# Reshaping a Helical Minibinder Against a DUF86 Domain-Containing Protein

The target is a DUF86 domain-containing protein from a Calditrichota bacterium.

Target sequence: MSQRNEIYVVDILHAARLVQSFLLNVDRGAFDRDIMRQSAVIHQLMVIGEAAKHISQQFKDDHPEVPWKDMAGMRDILIHAYRRINLDEVWSAAKVHVPDLIRQIEPLMPSNQ

Starting design, a 79-residue minibinder: MESLDELVERKIKEGASTHEIFAALVERVQEGGDSPEQLAFAAYQIRQMADRLPEDEESMRDFLFFLAWFLERLAEQMQ

Predicted complex (target, then binder):
């Protein structure tokens, strides 16, 4: 595994864990009222998608269990909605998809985590 | 006094990461003193900045649109 792919894997996992931390003990109503939290979550989702773009196709082919396509789709959904960002989609990405992503990518970490 | 869009532009020229740019913008907004009109104008300038980026700067363009959205939401909340 090249050092460059490892860097992006670390970036993805770090951003995903930040998303979870930003939403710890936060219900949907509290999320809807907090522009700073919304913005912090959205930014980290963009970071995840951007890092996933830089991972080599060979690495993605070697780990087909990881939802690489969903990460790219997540970024595209957020980008296309930037004028009217849909908080339902942000919430779903953060609460449903990010935990699954963490489980699939954690085994790929290059060091003792 | 440096406006919000000038801050963003300066950080881009300095080679700052998106994390550093967003953190600087948030810190500046939290210091206060910006009117809804100033936030909306800065957002407009940031959108123009994004539109002028070269075709291959898609990631930075998307990030700038996100920053503009953030400022617009804050301006709306103040009204």
């Amino acid at each position: 595994m090249s050092q460059r792919n490892e860097i992006y894997v670390v970036d993805i996992l770090h951003a995903a864990r930040l998303v979870q931390s930003f939403l710890l003990n936060v219900d949907r109503g509290a999320f809807d009222r907090d522009i700073m939290r919304q913005s912090a979550v959205i930014h980290q989702l963009m970071v995840i998608g951007e890092a996933a773009k830089h991972i080599s196709q060979q690495f993605k082919d070697d780990h087909p269990e990881v939802p690489w396509k969903d990460m790219a789709g997540m970024r595209d959904i957020l980008i296309h909605a930037y004028r009217r960002i849909n908080l339902d989609e942000v919430w779903s990405a953060a609460k449903v998809h990010v935990p699954d992503l963490i489980r699939q990518i954690e085994p790929l970490m290059p060091s003792n985590q | 006094m440096e406006s919000l869009d000038e801050l963003v532009e300066r950080k881009i020229k300095e080679g700052a990461s998106t994390h550093e740019i967003f953190a600087a913008l948030v810190e500046r907004v939290q210091e206060g003193g910006d009117s809804p009109e100033q936030l909306a104008f800065a957002a407009y300038q940031i959108r123009q900045m994004a539109d002028r980026l070269p075709e291959d700067e898609e990631s930075m363009r998307d990030f700038l649109f996100f920053l503009a959205w953030f400022l617009e939401r804050l301006a709306e909340q103040m009204q």

The structures and the effects on binding described here all come from computation; they are plausible model estimates, and none has been measured.

## Candidate 1: F66W

This mutation exchanged Phe66, on the binder's helix 4, for the larger aromatic tryptophan. The candidate is predicted to be a far weaker binder, so Phe66 stayed. In the starting design, Phe66 sits against the target's Ser39, Ile42, His43 and Met46. With Trp66 the model no longer placed the binder with confidence, so no new contacts can be read. The extra bulk may simply be too much for this patch.

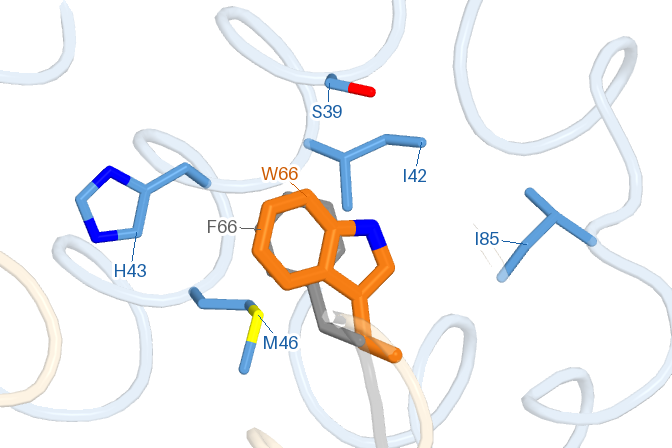
Close-up of F66W with the target's Ser39, Ile42, His43, Met46 and Ile85; the old side chain is gray, the new one orange and the target's residues blue. In every panel, a dashed line is a polar contact in that particular model; the text goes by what most predictions agree on, which may be fewer bonds.

## Candidate 2: F66H

Here the same Phe66 became histidine, a smaller and more polar ring. The modelled interface neither improved nor deteriorated noticeably, and the starting design remained the best so far. His66 kept contact with the target's Ser39, Ile42 and Met46 but lost His43, while gaining hydrogen bonds to the side chain and backbone of Ser39. Those polar contacts may have made up for the lost hydrophobic surface.

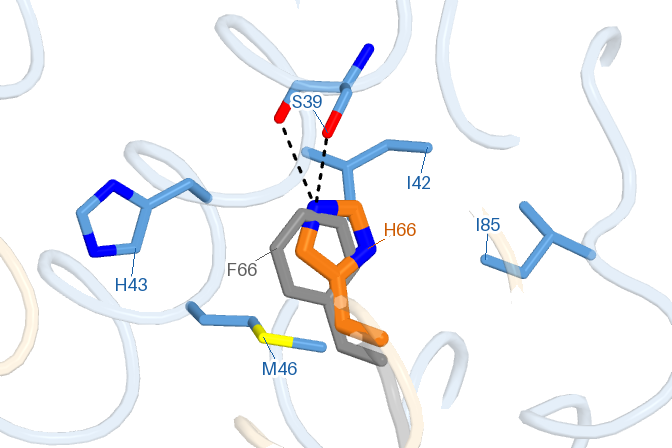
Close-up of F66H with the target's Ser39, Ile42, His43, Met46 and Ile85.

## Candidate 3: Q77E

Near the end of helix 4, neutral Gln77 was replaced by negatively charged glutamate. The candidate ranked level with the best design so far and was not carried forward. Both side chains rest against the target's Ile35, probably through their similar aliphatic portions, so the added charge seems to matter little here. Elsewhere, the binder's Arg47 gained a hydrogen bond to the backbone of the target's Arg83, without a visible benefit in the ranking.

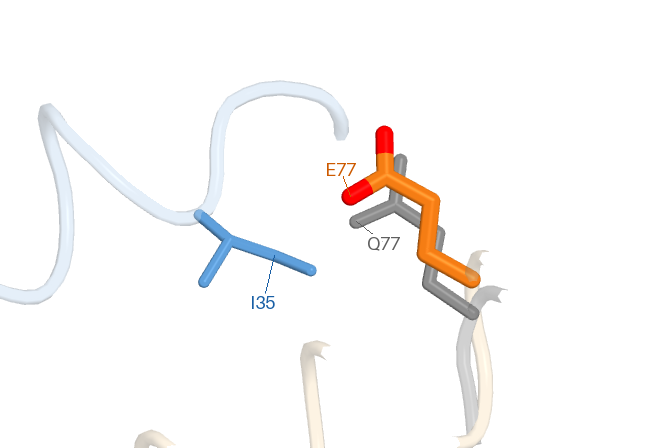
Close-up of Q77E beside the target's Ile35.

## Candidate 4: H19F and F22P

Two mutations fell on helix 2: His19 became phenylalanine and Phe22 became proline. Together they are predicted to destabilize the complex severely, and neither was kept. Originally, His19 only grazed the target's His43, whereas Phe22 lay against Ser39 and His43. The double mutant had no reliable predicted placement. Proline commonly disrupts helices, which is a likely contributor, but the pair was not separated.

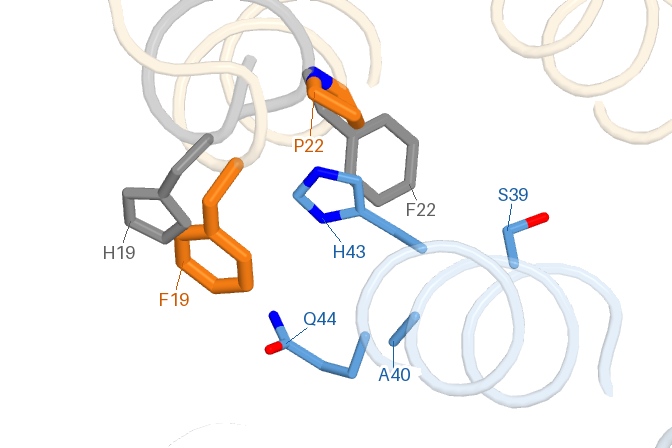
H19F and F22P near the target's Ser39, Ala40, His43 and Gln44, with the variant laid onto the earlier design's pose.

## Candidate 5: R47V and Q77Y

This candidate combined R47V on helix 3 with Q77Y on helix 4. It ranked lower than the best design so far, which was left unchanged. Arg47 had made only a marginal approach to the target's Tyr82; Val47 instead touched Arg83. Tyr77 still covered Ile35, as Gln77 had. The listed contacts therefore do not account for the loss, and either mutation could be responsible.

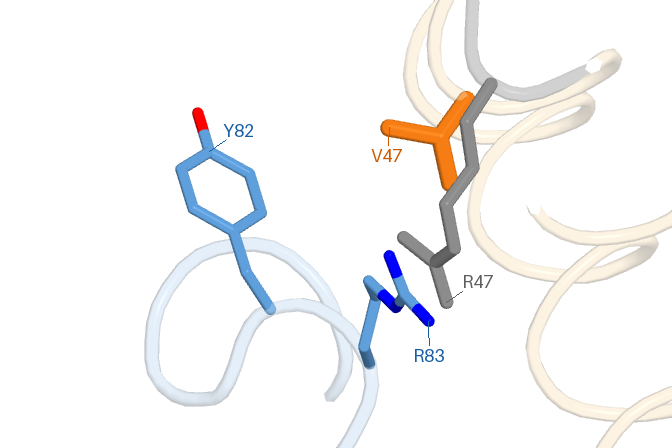
Close-up of R47V with the target's Tyr82 and Arg83.

## Candidate 6: F63N and F65L

Two phenylalanines on helix 4 changed together, Phe63 to asparagine and Phe65 to leucine. The pair is expected to make a weaker binder, and both phenylalanines were retained. Phe63 had covered the target's His43 and Phe65 had covered Tyr82. Asn63 was left with only a slight approach to Met46, and Leu65 held no lasting contact. The binder's Thr18 also lost its hydrogen bond to His43. Reduced aromatic surface is a reasonable explanation, though the two changes cannot be told apart.

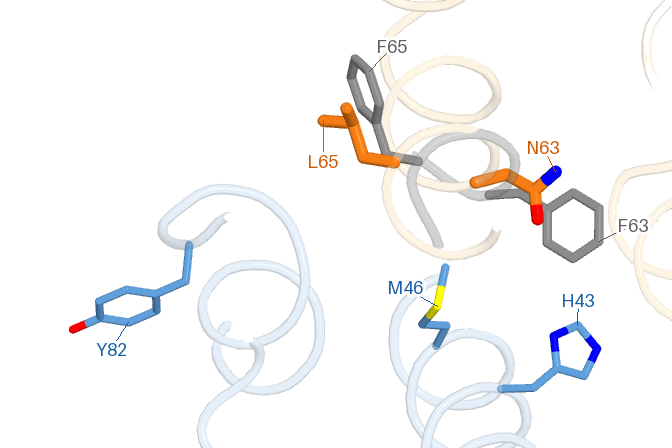
Close-up of F63N and F65L with the target's His43, Met46 and Tyr82.

## Candidate 7: F63L and F65A

The same two positions were mutated again, this time to leucine at 63 and alanine at 65. Once more the modelled interface deteriorated, and the mutations were dropped. Leu63 is hydrophobic, yet it lost the contact with the target's His43 and came only marginally near Met46. Ala65 reached nothing consistently. Thr18 again lost its hydrogen bond to His43, while the binder's Gln30 gained contact with Met36. Loss of side-chain size probably contributed, but the share of each mutation is unknown.

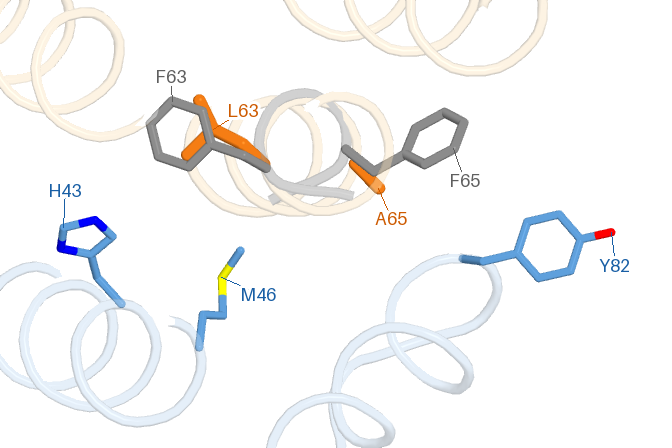
Close-up of F63L and F65A with the target's His43, Met46 and Tyr82.

## Candidate 8: F70K

A single mutation put a positively charged lysine in place of Phe70 on helix 4. The complex is predicted to be greatly destabilized, and Phe70 was kept. Its aromatic ring had lain against the target's Ile35, Met36 and Ser39. With Lys70 the model offered no dependable arrangement of the two chains. A charged side chain is probably a poor match for a largely hydrophobic patch.

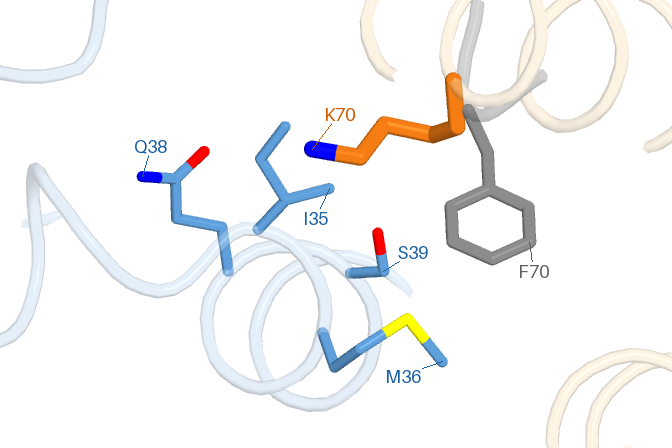
Close-up of F70K with the target's Ile35, Met36, Gln38 and Ser39.

## Candidate 9: H19N and Q30A

On helix 2, His19 became asparagine and Gln30 became alanine. The result was a near tie, so neither mutation was adopted. Asn19 gained a hydrogen bond to the target's His43 and sat against it, where His19 had hardly made contact. Ala30, in turn, gave up Gln30's faint approach to Met36. A polar gain and a small loss may have balanced, although the pair does not prove it.

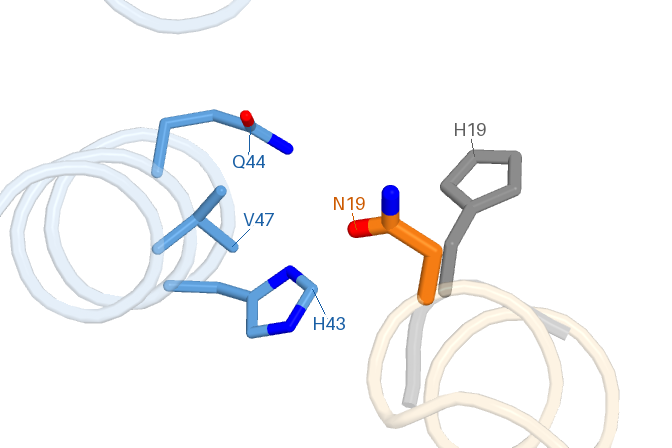
Close-up of H19N with the target's His43, Gln44 and Val47.

## Candidate 10: F22Q and F70Y

This candidate paired F22Q on helix 2 with F70Y on helix 4. It is predicted to be a much weaker binder, and both phenylalanines stayed. Gln22 formed hydrogen bonds with the target's Ser39 and His43, and the binder's Asp51 gained a salt bridge with Arg83. Tyr70, however, kept Ile35 and Ser39 but lost Met36. The added polarity may be costly at these hydrophobic positions, but the contacts alone do not explain so large a drop.

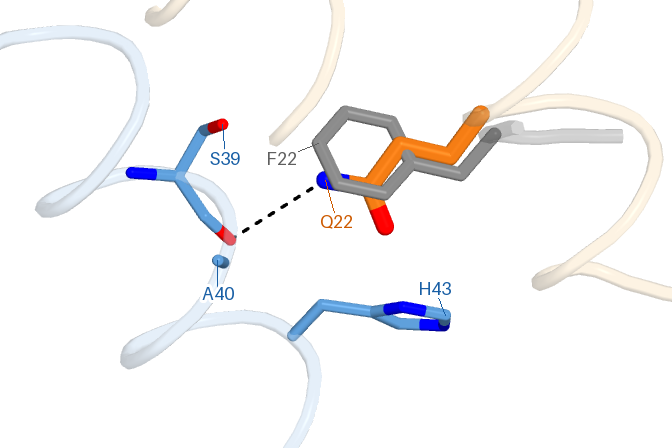
Close-up of F22Q with the target's Ser39, Ala40 and His43.

## Candidate 11: E58D and F63N

Both mutations lay on helix 4: Glu58 was shortened to aspartate, and Phe63 became asparagine. The candidate ranked lower, leaving the starting design as the best so far. Glu58 had only skirted the target's Lys53, and Asp58 only skirted Arg75. At position 63, contact with His43 again gave way to a weak approach to Met46, and Thr18 lost its hydrogen bond to His43. The lost aromatic surface is the more visible change, though not an isolated cause.

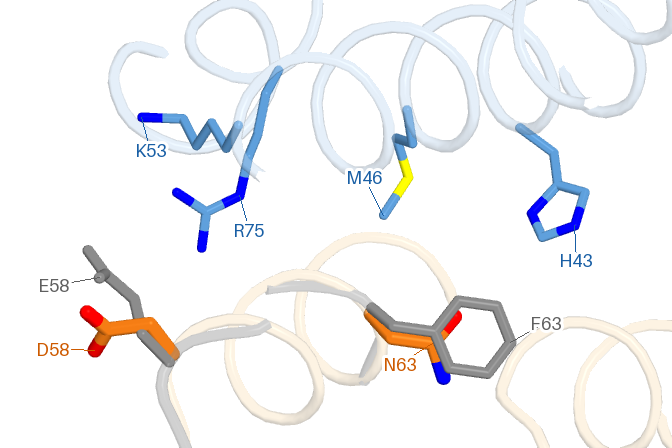
Close-up of E58D and F63N with the target's His43, Met46, Lys53 and Arg75.

## Candidate 12: H19N and V26T

H19N returned, now accompanied by V26T, also on helix 2. This combination is predicted to stabilize the complex, and both mutations were carried forward into a new best design. Asn19 lay against the target's His43 and hydrogen-bonded to Gln44. Thr26 settled against Met36, which Val26 had scarcely met, and Gln30 gained contact with Met36 too. Better engagement along helix 2 may explain the gain, but it cannot be assigned to one mutation.

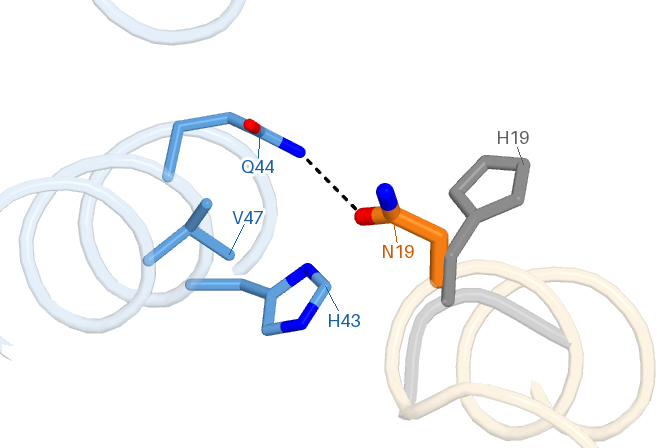
Close-up of H19N with the target's His43, Gln44 and Val47.

## Candidate 13: S59A

In the design now carrying Asn19 and Thr26, Ser59 on helix 4 was changed to alanine. The ranking hardly moved, and Ser59 was retained. Its hydrogen bond to the target's Glu50 disappeared, but Ala59 still rested against that residue. This suggests that the hydrogen bond contributed little overall.

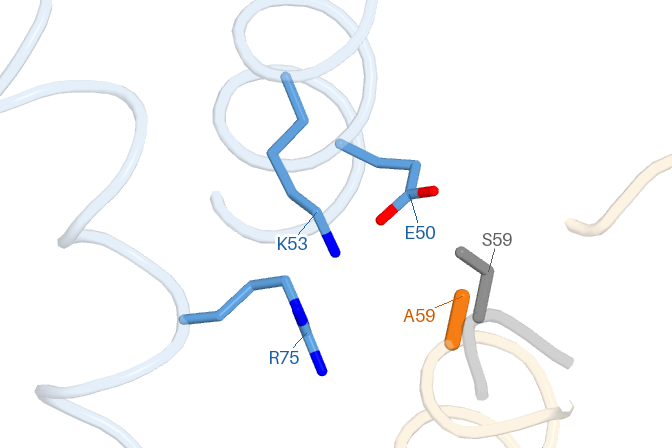
Close-up of S59A with the target's Glu50, Lys53 and Arg75.

## Candidate 14: R61Y

Arg61, on helix 4, was replaced by tyrosine, exchanging a positive charge for an aromatic ring. The candidate ranked higher, and Tyr61 joined Asn19 and Thr26 in the best design so far. Neither Arg61 nor Tyr61 showed a steady contact with the target in this comparison. The contacts therefore leave the improvement unexplained.

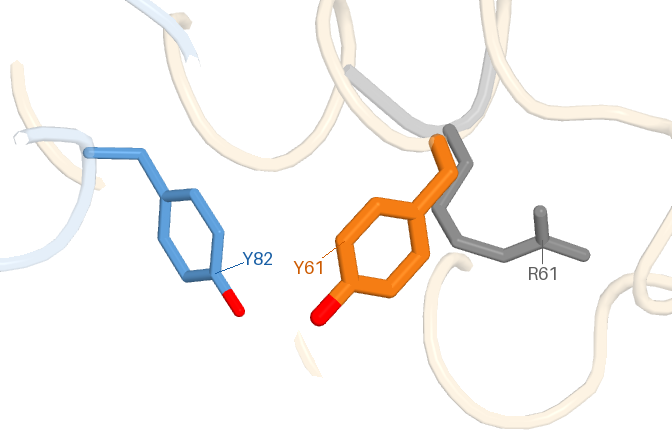
Close-up of R61Y with the target's Tyr82.

## Candidate 15: S59A

The serine-to-alanine change at position 59 was repeated, now with Tyr61 present. Again the modelled interface was essentially unchanged, and Ser59 remained. As before, a hydrogen bond to the target's Glu50 was exchanged for simple contact with the same residue. The small side chain seems equally acceptable in either background.

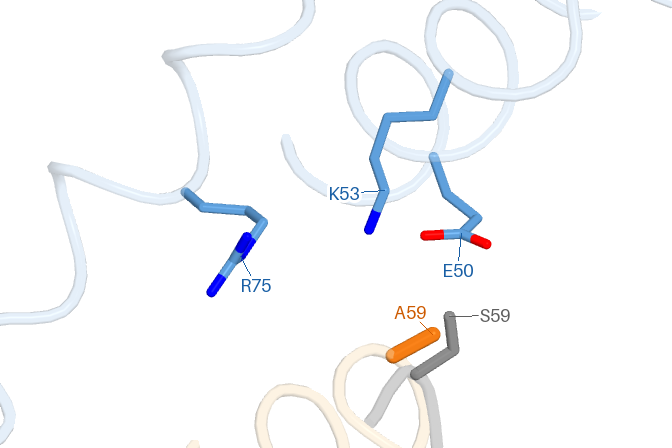
Close-up of S59A, in the design containing Tyr61, with the target's Glu50, Lys53 and Arg75.

## Candidate 16: E58M and D62S

Two acidic residues on helix 4 were changed together, Glu58 to methionine and Asp62 to serine. The complex is predicted to be strongly destabilized, and both acids were kept. Glu58 had formed salt bridges with the target's Lys53 and Arg75, and Asp62 had formed another with Arg75. Met58 moved to Ile79, while Ser62 made only marginal contacts. Removing both negative charges opposite a basic patch is a likely reason, but the pair does not show which mattered more.

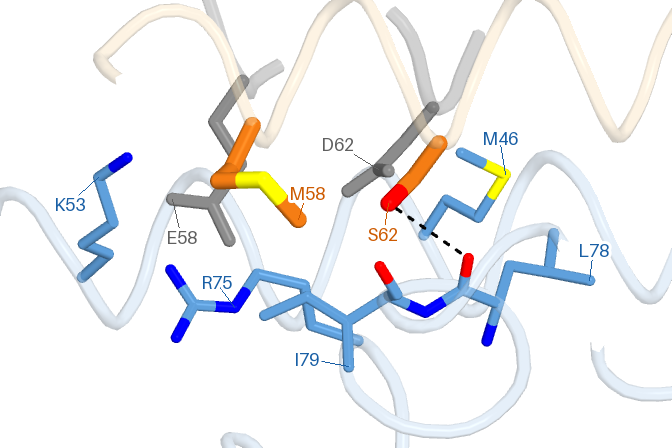
Close-up of E58M and D62S with the target's Met46, Lys53, Arg75, Leu78 and Ile79.

## Candidate 17: R47Y and F70V

R47Y on helix 3 was combined with F70V on helix 4. The candidate is expected to be a weaker binder, and neither mutation was adopted. Tyr47 rested on the target's Arg83, where Arg47 had placed a like charge. Val70 kept Ser39 but lost Ile35 and Met36, and Gln30 lost Met36. The smaller side chain at position 70 probably left hydrophobic surface uncovered, though the mutations were not tested separately.

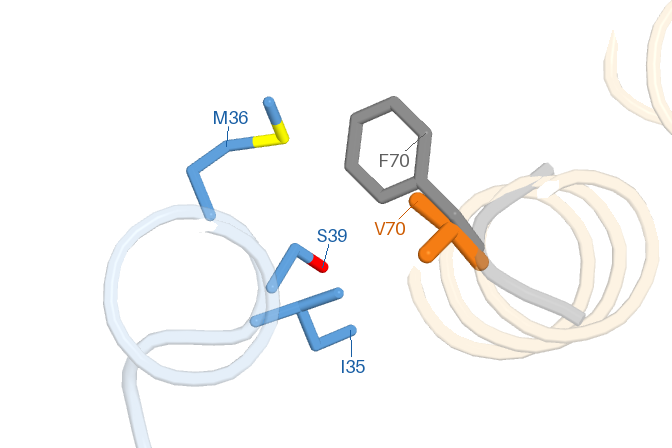
Close-up of F70V with the target's Ile35, Met36 and Ser39.

## Candidate 18: S59M and F66L

On helix 4, Ser59 became methionine and Phe66 became leucine. The modelled interface improved, and both mutations were carried forward. Met59 reached the target's Met46, Val47 and Glu50, whereas Ser59 had only hydrogen-bonded to Glu50. Leu66 preserved all four of Phe66's contacts: Ser39, Ile42, His43 and Met46. Added hydrophobic contact at position 59 is a plausible source of the gain, but the pair shares the credit.

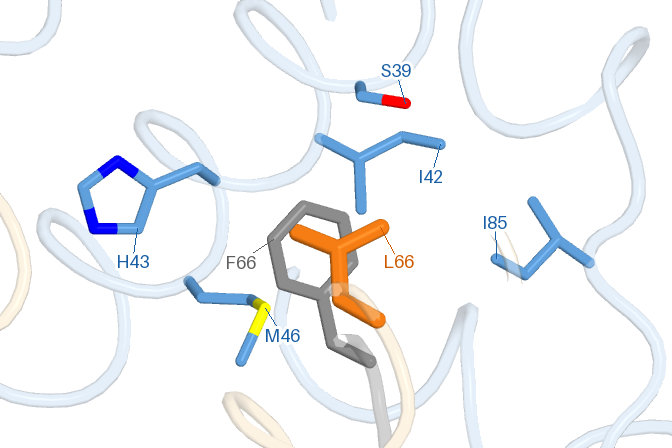
Close-up of F66L with the target's Ser39, Ile42, His43, Met46 and Ile85.

## Candidate 19: E58R

Finally, Glu58 was replaced by arginine, reversing its charge. The ranking stayed about the same, so Glu58 was kept. Its salt bridge with the target's Lys53 was lost, as was a hydrogen bond from its backbone to Arg75, and Arg58 brought a like charge near Arg75. The contacts would suggest a penalty, and they do not explain why none appeared.

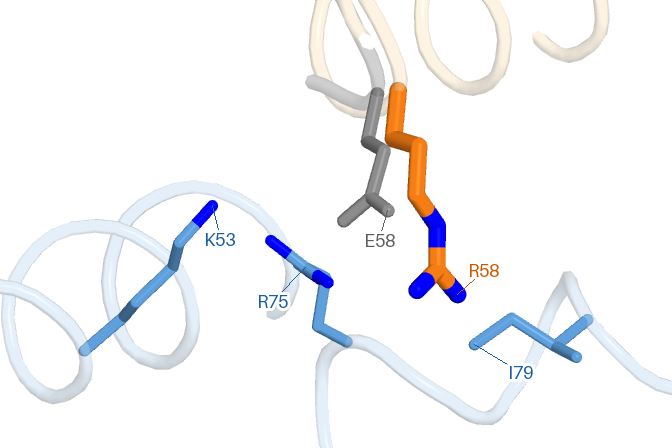
Close-up of E58R with the target's Lys53, Arg75 and Ile79.

## The Final Design

The overall best is the design from candidate 18, carrying H19N, V26T, S59M, R61Y and F66L. It is predicted to be a far stronger binder than the starting design, with a confidently modelled interface.

Final design: MESLDELVERKIKEGASTNEIFAALTERVQEGGDSPEQLAFAAYQIRQMADRLPEDEEMMYDFLFLLAWFLERLAEQMQ

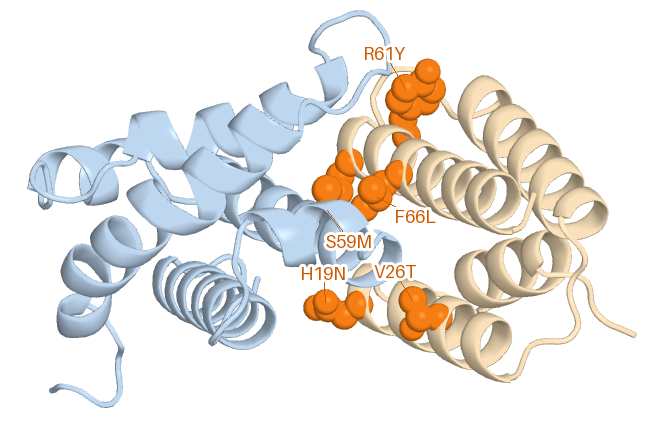
The whole final complex, with the target pale blue, the binder pale orange and the side chains that differ from the start shown as orange spheres.

## What This Target Wants from a Binder

The predictions favor a hydrophobic face on helix 4, supported by helix 2. Position 70 calls for phenylalanine against the target's Ile35, Met36 and Ser39: lysine alone was very unfavorable, and tyrosine and valine appeared only in losing pairs. Position 66 suits a side chain that fits without tryptophan's bulk; histidine was tolerated, and leucine belonged to an improving pair. Phenylalanine is the safer choice at 63 and 65, although their replacements were never tested alone.

On helix 2, Phe22 is best kept, since proline and glutamine both occurred in badly losing pairs. Asparagine at 19 and threonine at 26 improved the prediction together. At position 59, alanine changed little, while methionine offers a longer hydrophobic reach, with its benefit still tied to F66L.

Near the target's Lys53 and Arg75, at least one acid seems worth keeping. Asp62 is the stronger candidate, because Glu58 alone tolerated reversal to arginine. Tyrosine at 61 helped on its own; the final model shows it hydrogen-bonded to Arg83, but the reason for its benefit remains uncertain. Above all, the predictions advise against a charge at 70, excess bulk at 66 and the loss of several large hydrophobic side chains at once.